Student: An arginine sits on the target strand that this binder pairs with. The target is dihydropteroate synthase from Hymenobacter humi, possibly just one domain: MVIDPGFGFAKTMDQNYQLLSKLSYFQEINVPLLAGVSRKSMIYKLLGTDPEGALNGTTAVNMLALMGGASILRVHDVKEAVEAIKIYNEYRKHS

The starting minibinder, 74 residues long, is: GSSISYDPYYIILEPGGGLPVLVFLVPEDASEEEMQEVIEKNRELVKEYNLKPVVVRESEAEEVIEELLEEMQQ

How do they fit together?

Tutor: Every structure and binding outcome here is a computer prediction rather than a measurement. The binder's first strand forms backbone hydrogen bonds on either side of that arginine, the target's Arg74, while other binder side chains rest against the target helix bearing Val78, Val82 and Ile85.

Student: The first candidate combines Leu22→Asn and Glu66→Arg. Leu22 rests on the target's Val78, and Glu66 grazes its Met1 and Val2. Does this outperform the starting design?

Tutor: No, it is predicted to underperform badly, and the model finds no convincing way to dock it. A polar asparagine may suit Val78 poorly, but the charge reversal could also be responsible. The starting design remains the current lead.

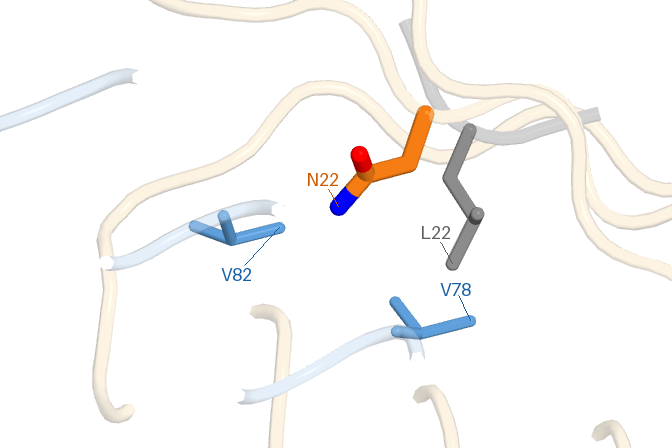
Leu22→Asn near the target's Val78 and Val82, with the old side chain gray, the new one orange and target residues blue. Each close-up shows one of several predicted models, with close polar atoms joined by dashes; the text follows the consensus of the predictions, so the two can differ.

Student: Pro8, on the binder's first strand, lies against the target's Arg74. Can Pro8→Ser be regarded as beneficial?

Tutor: Yes, the prediction improves, and this becomes the current lead. Serine hydrogen-bonds to Arg74, probably a better match for a charged group than proline's nonpolar ring.

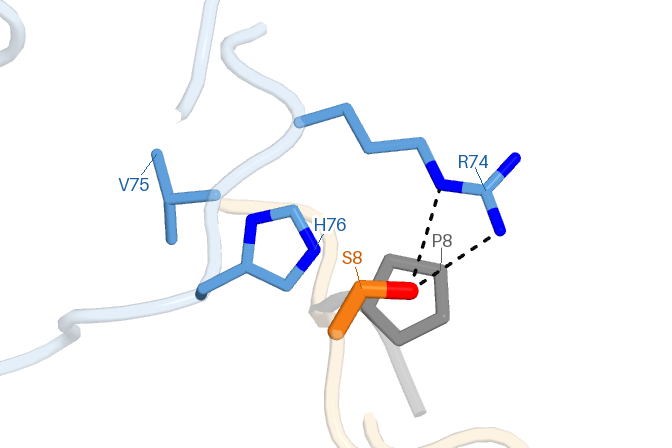
Pro8→Ser with the target's Arg74, Val75 and His76.

Student: Pro15, in a binder loop, has no lasting target contact. With Pro15→Ala, does the binder hold on as well as before?

Tutor: No, it is expected to hold on far less well. Alanine makes no steady contact either, but the binder's Ser8 loses its bond to Arg74 and its Leu13 leaves the target's Tyr88. Proline may keep the loop in a useful shape.

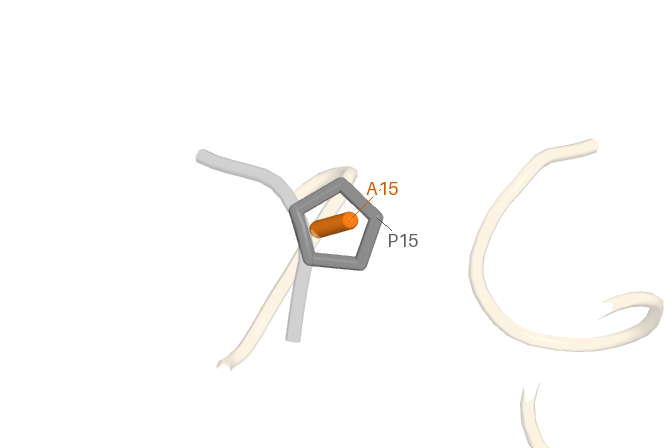
Pro15→Ala, with no target residue close enough to be drawn.

Student: Say we introduce Ile11→Val and Ile12→Pro in the first strand. Ile11 bonds through its backbone to the target's Leu73 and touches Val75 and Ile85, while Ile12 covers the target's Ile72. Gain, loss or no real change?

Tutor: A large predicted loss. Valine keeps the backbone bond but no longer reaches Val75, and proline gives up Ile72, only brushing the target's Ser71. Smaller side chains and proline's poor fit in strands could both contribute.

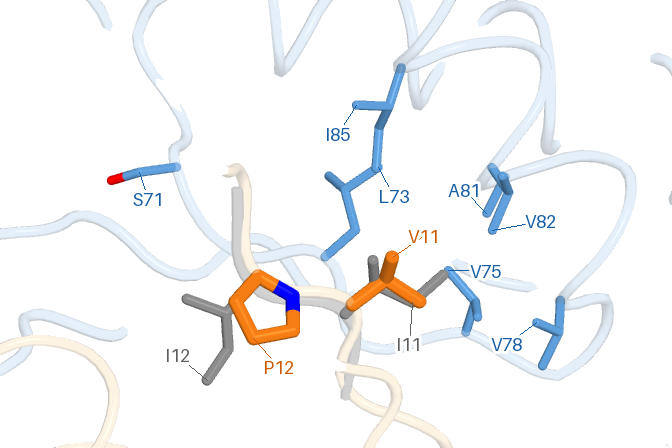
Ile11→Val and Ile12→Pro, with target residues including Ser71, Leu73, Val75 and Ile85.

Student: Glu62, on the binder's second helix, has no steady partner on the target. Does Glu62→Arg retain, exceed or fall short of the current lead's binding?

Tutor: It exceeds it in the prediction and is carried forward. Arginine just reaches the target's Asp4, and the binder's Glu58 gains a salt bridge with Arg74. A positive charge near that aspartate is plausibly more welcome than a negative one.

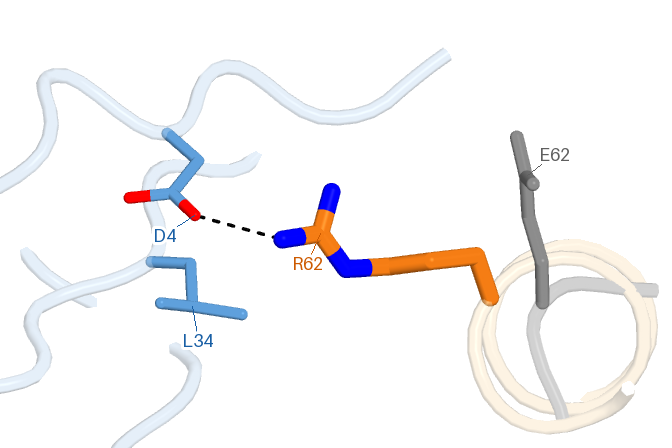
Glu62→Arg with the target's Asp4 and Leu34.

Student: With Ile12→Ala alone, replacing the side chain that sits on the target's Ile72, is binding tightened or loosened?

Tutor: Greatly loosened, by the look of the model. Alanine only skims the target's Ser71 and Ile72, and the binder's Glu58 loses its salt bridge. The binder's Ile65 and Leu69 now touch Ile72, but apparently cannot replace a bulky hydrophobic residue on the strand itself.

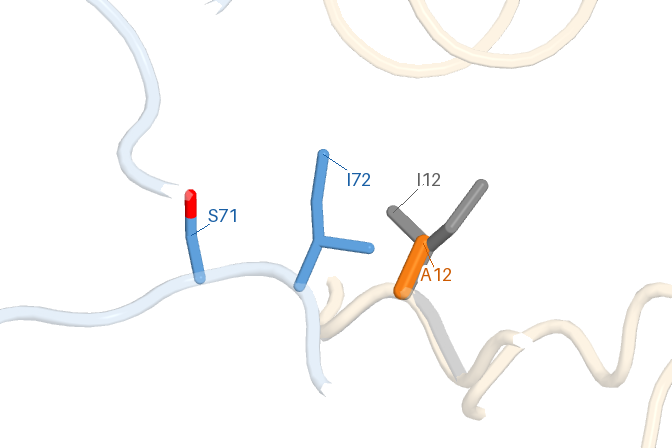
Ile12→Ala beside the target's Ser71 and Ile72.

Student: Consider Asp7→Ser with Leu22→Val. Asp7, in a loop, brushes the target's Val75 and His76, and Leu22 reaches its Val78 from the second strand. Is it fair to say this beats the current lead?

Tutor: No, its predicted binding is weaker. Serine makes the same faint contacts as aspartate, while valine loses Val78. The shorter reach is a reasonable suspect, though neither mutation is tried alone.

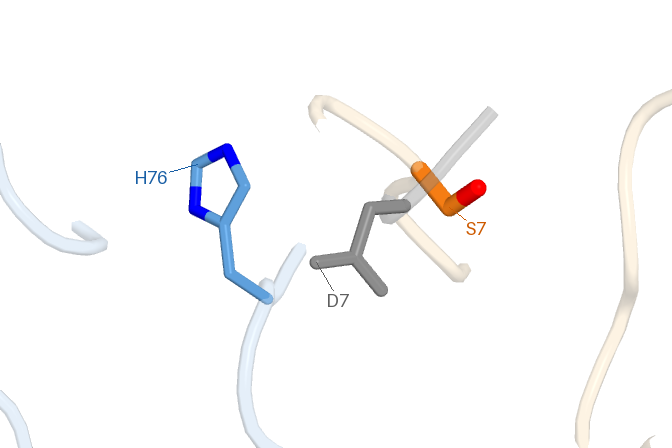
Asp7→Ser near the target's His76.

Student: Tyr10, on the first strand, spans the target's Leu34, Ile72 and Arg74 and hydrogen-bonds to the arginine. Ile65, on the second helix, grazes the same Ile72. Do Tyr10→Thr and Ile65→Thr benefit engagement?

Tutor: No, the pair is predicted to be detrimental. Thr10 keeps a hydrogen bond to Arg74 but loses the ring's packing, and Thr65 makes only glancing contact with the target's Val2 and Ile72. The bond alone may be insufficient, although the second mutation clouds that reading.

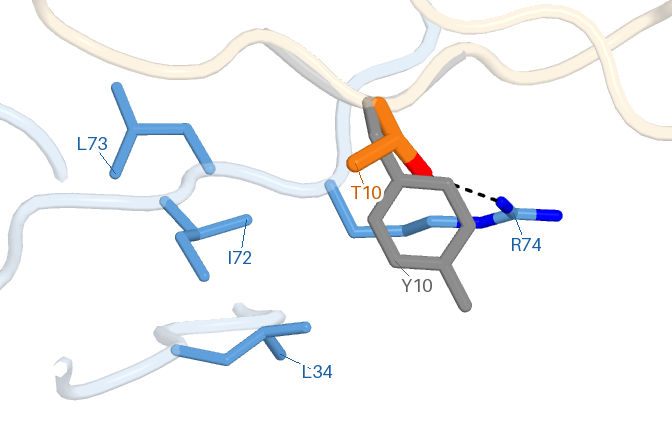
Tyr10→Thr with the target's Leu34, Ile72, Leu73 and Arg74.

Student: Tyr9 pairs its backbone with the target's Val75 and leans on Val75, His76 and Val78. Pro20, in a loop, hardly reaches the target's Ile85. With Tyr9→Phe and Pro20→Leu, does the binder hold on as well?

Tutor: Yes, and better still in the model, making this the current lead. Phenylalanine preserves tyrosine's contacts, leucine settles onto the target's Val82 and Ile85, and the backbone of the binder's Gly17 bonds to the target's Asn89. Fuller coverage of the hydrophobic helix face may explain it, but the mutations share the credit.

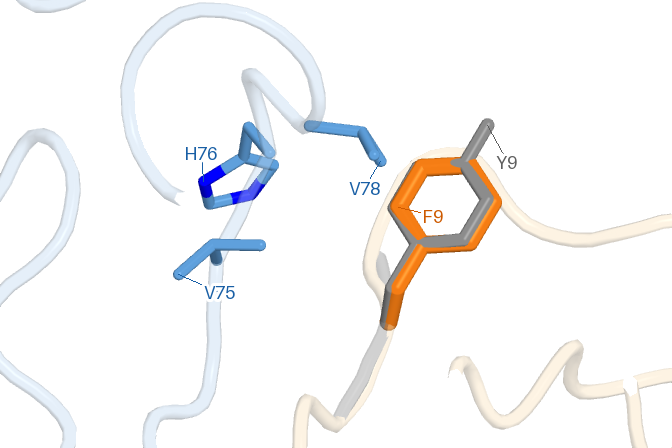
Tyr9→Phe against the target's Val75, His76 and Val78.

Student: Suppose we make Ile11→Pro and Leu69→Gly. Ile11 has its backbone bond to the target's Leu73 and contacts with Val75 and Ile85; Leu69, on the second helix, touches the target's Pro32. Gain, loss or neither?

Tutor: A heavy computed loss. Proline still touches Val75, but the Leu73 bond and Ile85 contact disappear, and glycine scarcely reaches Pro32. Proline has no backbone NH to donate, which likely disrupts strand pairing, while glycine may also weaken the binder's helix.

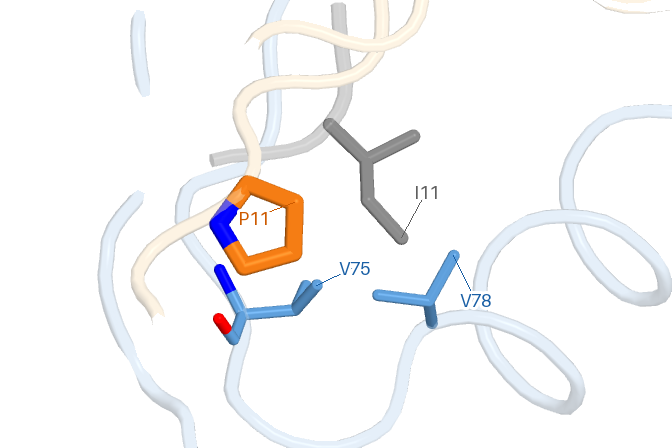
Ile11→Pro near the target's Val75 and Val78, with the old binder laid onto the new pose.

Student: Ile12 still covers the target's Ile72. On this newer lead, does Ile12→Ala match, exceed or fall short?

Tutor: It again falls far short in the prediction. Alanine makes only marginal contact with the target's Ser71 and Ile72. The same result in both backgrounds suggests this spot needs hydrophobic bulk despite improvements elsewhere.

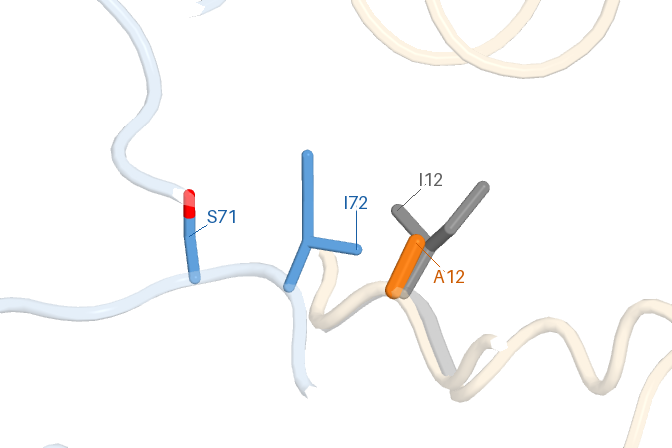
Ile12→Ala with the target's Ser71 and Ile72.

Student: In the current lead, Arg62 forms a salt bridge with the target's Asp4, and Glu66 brushes its Met1 and Val2. Do Arg62→His and Glu66→Tyr tighten or loosen binding?

Tutor: They loosen it, going by the model. Tyrosine lies against Met1, but histidine makes no stable contact. Being shorter and mostly uncharged, it is probably a poor substitute opposite Asp4, though tyrosine's effect cannot be separated out.

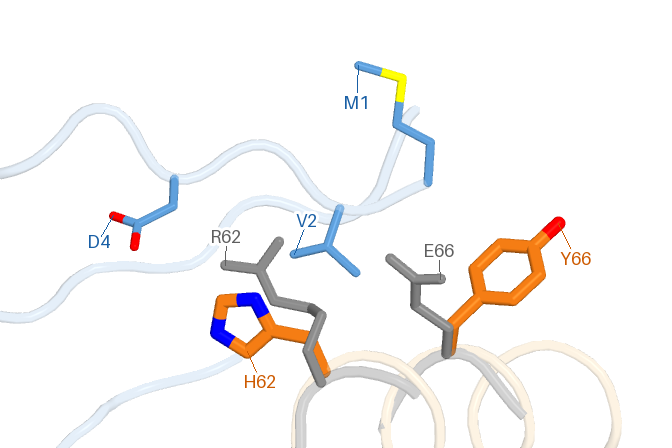
Arg62→His and Glu66→Tyr near the target's Met1, Val2 and Asp4.

Student: Leu45, on the binder's first helix, meets the target's Val78. Does Leu45→Val outperform the current lead?

Tutor: No, it is predicted to underperform. Valine keeps Val78 and also touches the target's Lys79, so its contacts don't explain the drop. Valine's lower preference for helices is one possibility.

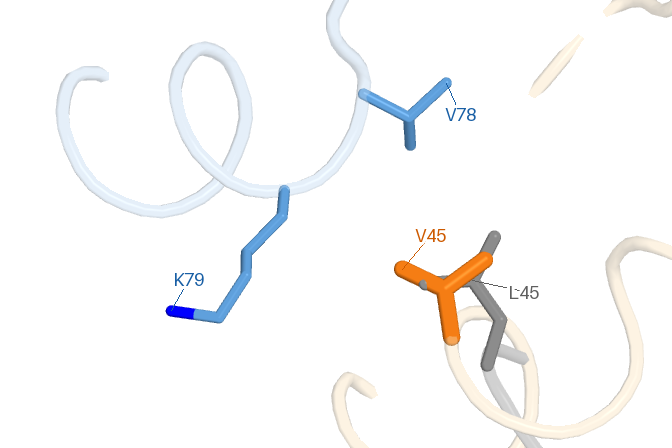
Leu45→Val with the target's Val78 and Lys79.

Student: Is Tyr10→Val, by itself, beneficial? It replaces the ring that lies across the target's Leu34, Ile72 and Arg74.

Tutor: No, the model finds it detrimental. Valine touches only Arg74 and cannot hydrogen-bond to it. Like threonine earlier, it seems too small to span this patch, and here no other mutation shares the blame.

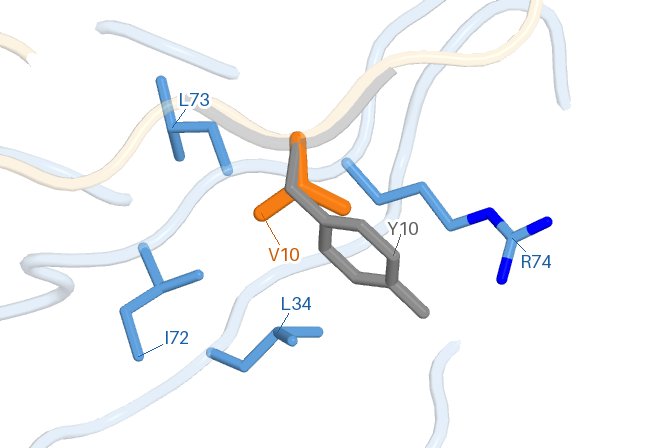
Tyr10→Val with the target's Leu34, Ile72, Leu73 and Arg74.

Student: Arg62→Glu restores the original residue in place of the salt bridge partner of the target's Asp4. Does the binder keep its grip?

Tutor: No, its predicted grip is weaker. Glutamate finds no steady contact. Arginine is now favored over glutamate in both directions, supporting the idea that charge complementarity matters here.

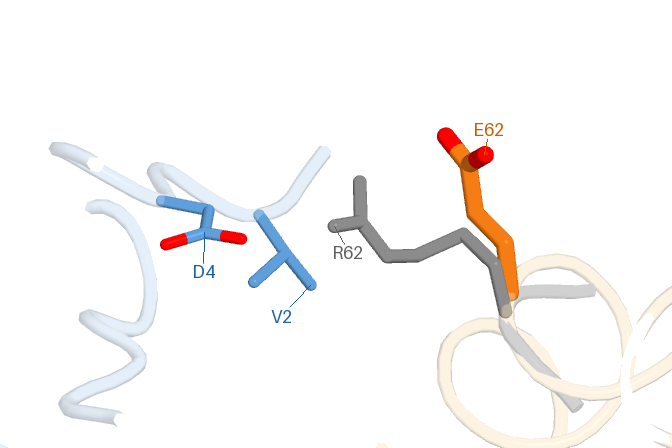
Arg62→Glu near the target's Val2 and Asp4.

Student: What about Leu20→Phe with Leu51→Met, both in loops? Leu20 touches the target's Val82 and Ile85, and Leu51 touches Val82. Gain, loss or no real change?

Tutor: A predicted loss. Both replacements keep the same partners, though the binder's Leu13 loses the target's Leu66. The contacts give no clear cause; perhaps these shapes fit the helix less neatly.

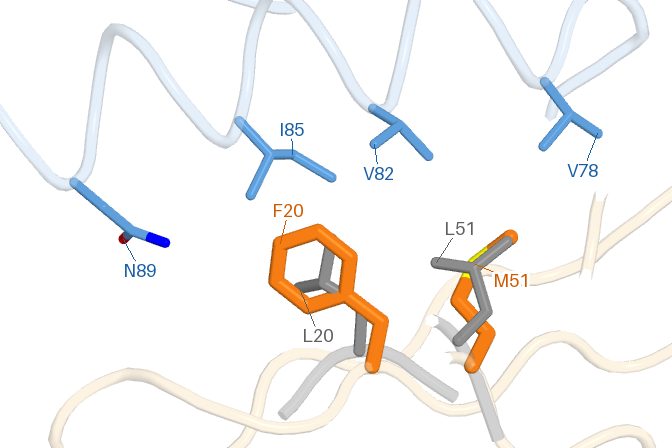
Leu20→Phe and Leu51→Met with the target's Val78, Val82, Ile85 and Asn89.

Student: Neither Glu14, in a loop, nor Lys41, on the first helix, has steady target contact. Do Glu14→Pro and Lys41→Glu together retain, exceed or fall short of the current lead's binding?

Tutor: They exceed it in the model, and both are kept. Neither new residue settles against the target, and the binder's Gly17 loses its bond to Asn89, so contacts don't account for the gain. Proline might stiffen the loop, or glutamate might improve the charge balance.

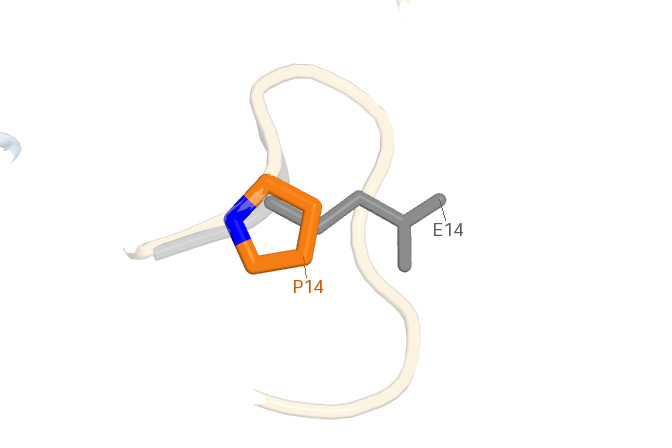
Glu14→Pro, with no target residue near enough to be drawn.

Student: Take Tyr10→Gln with Ile11→Phe. Tyr10 covers the target's Leu34, Ile72 and Arg74, while Ile11 now meets its Val75, Ala81 and Ile85. Tighter or looser?

Tutor: Much looser, as modelled. Glutamine loses Leu34 and the hydrogen bond to Arg74. Phenylalanine adds the target's Val78 and Val82, but the binder's Leu51 loses Val82, hinting at crowding. Either mutation could be responsible, and extra contacts need not mean a better fit.

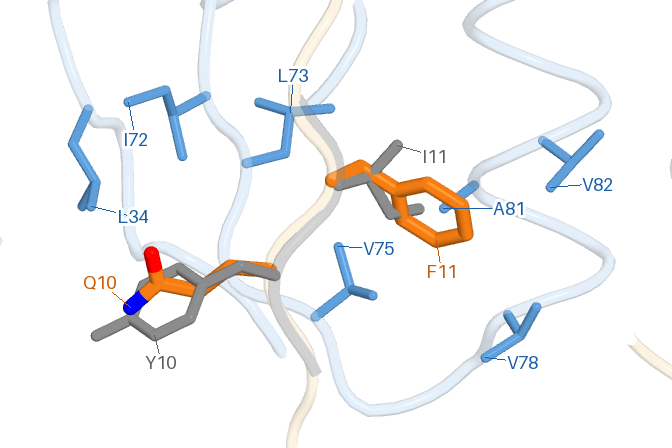
Tyr10→Gln and Ile11→Phe among target residues including Leu34, Ile72, Val75, Val78 and Val82.

Student: Which design comes out best overall?

Tutor: The one carrying Pro8→Ser, Tyr9→Phe, Glu14→Pro, Pro20→Leu, Lys41→Glu and Glu62→Arg. It has a confidently modelled interface and is predicted to bind far better than the start: GSSISYDSFYIILPPGGGLLVLVFLVPEDASEEEMQEVIEENRELVKEYNLKPVVVRESEAREVIEELLEEMQQ

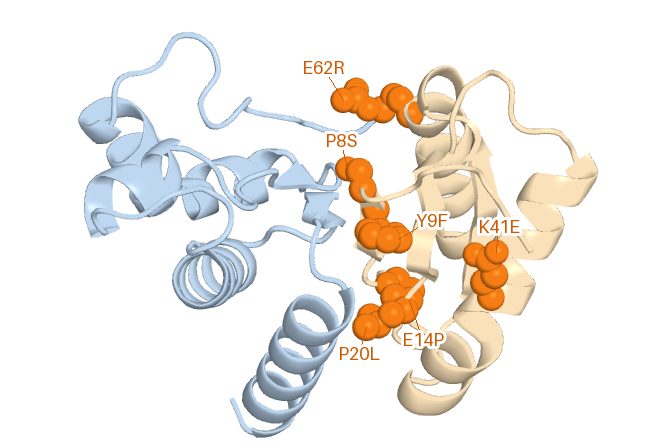
The final complex, target pale blue and binder pale orange, with side chains that differ from the start as orange spheres.

Student: So what does this target want from a binder?

Tutor: The predictions favor an intact strand pairing, with binder residues 9, 11 and 13 bonded to the backbone of the target's Val75, Leu73 and Ser71. Along that stretch, they favor an aromatic ring at 9, tyrosine at 10 across the target's Leu34, Ile72 and Arg74, and isoleucines at 11 and 12.

The target's hydrophobic helix face is covered by binder leucines at 13, 20, 22, 45 and 51, with Tyr49 alongside. Its charged residues appear to want complementary partners: the binder's Ser8 and Glu58 for Arg74, and Arg62 for Asp4.

The predictions argue against shrinking binder residues 10, 12 or 45, losing the positive charge at 62, or replacing Pro15 with alanine. With less certainty, because those mutations come in pairs, they also discourage proline at 11 or 12, a shorter or polar residue at 22, and bulky rings at 11 or 20.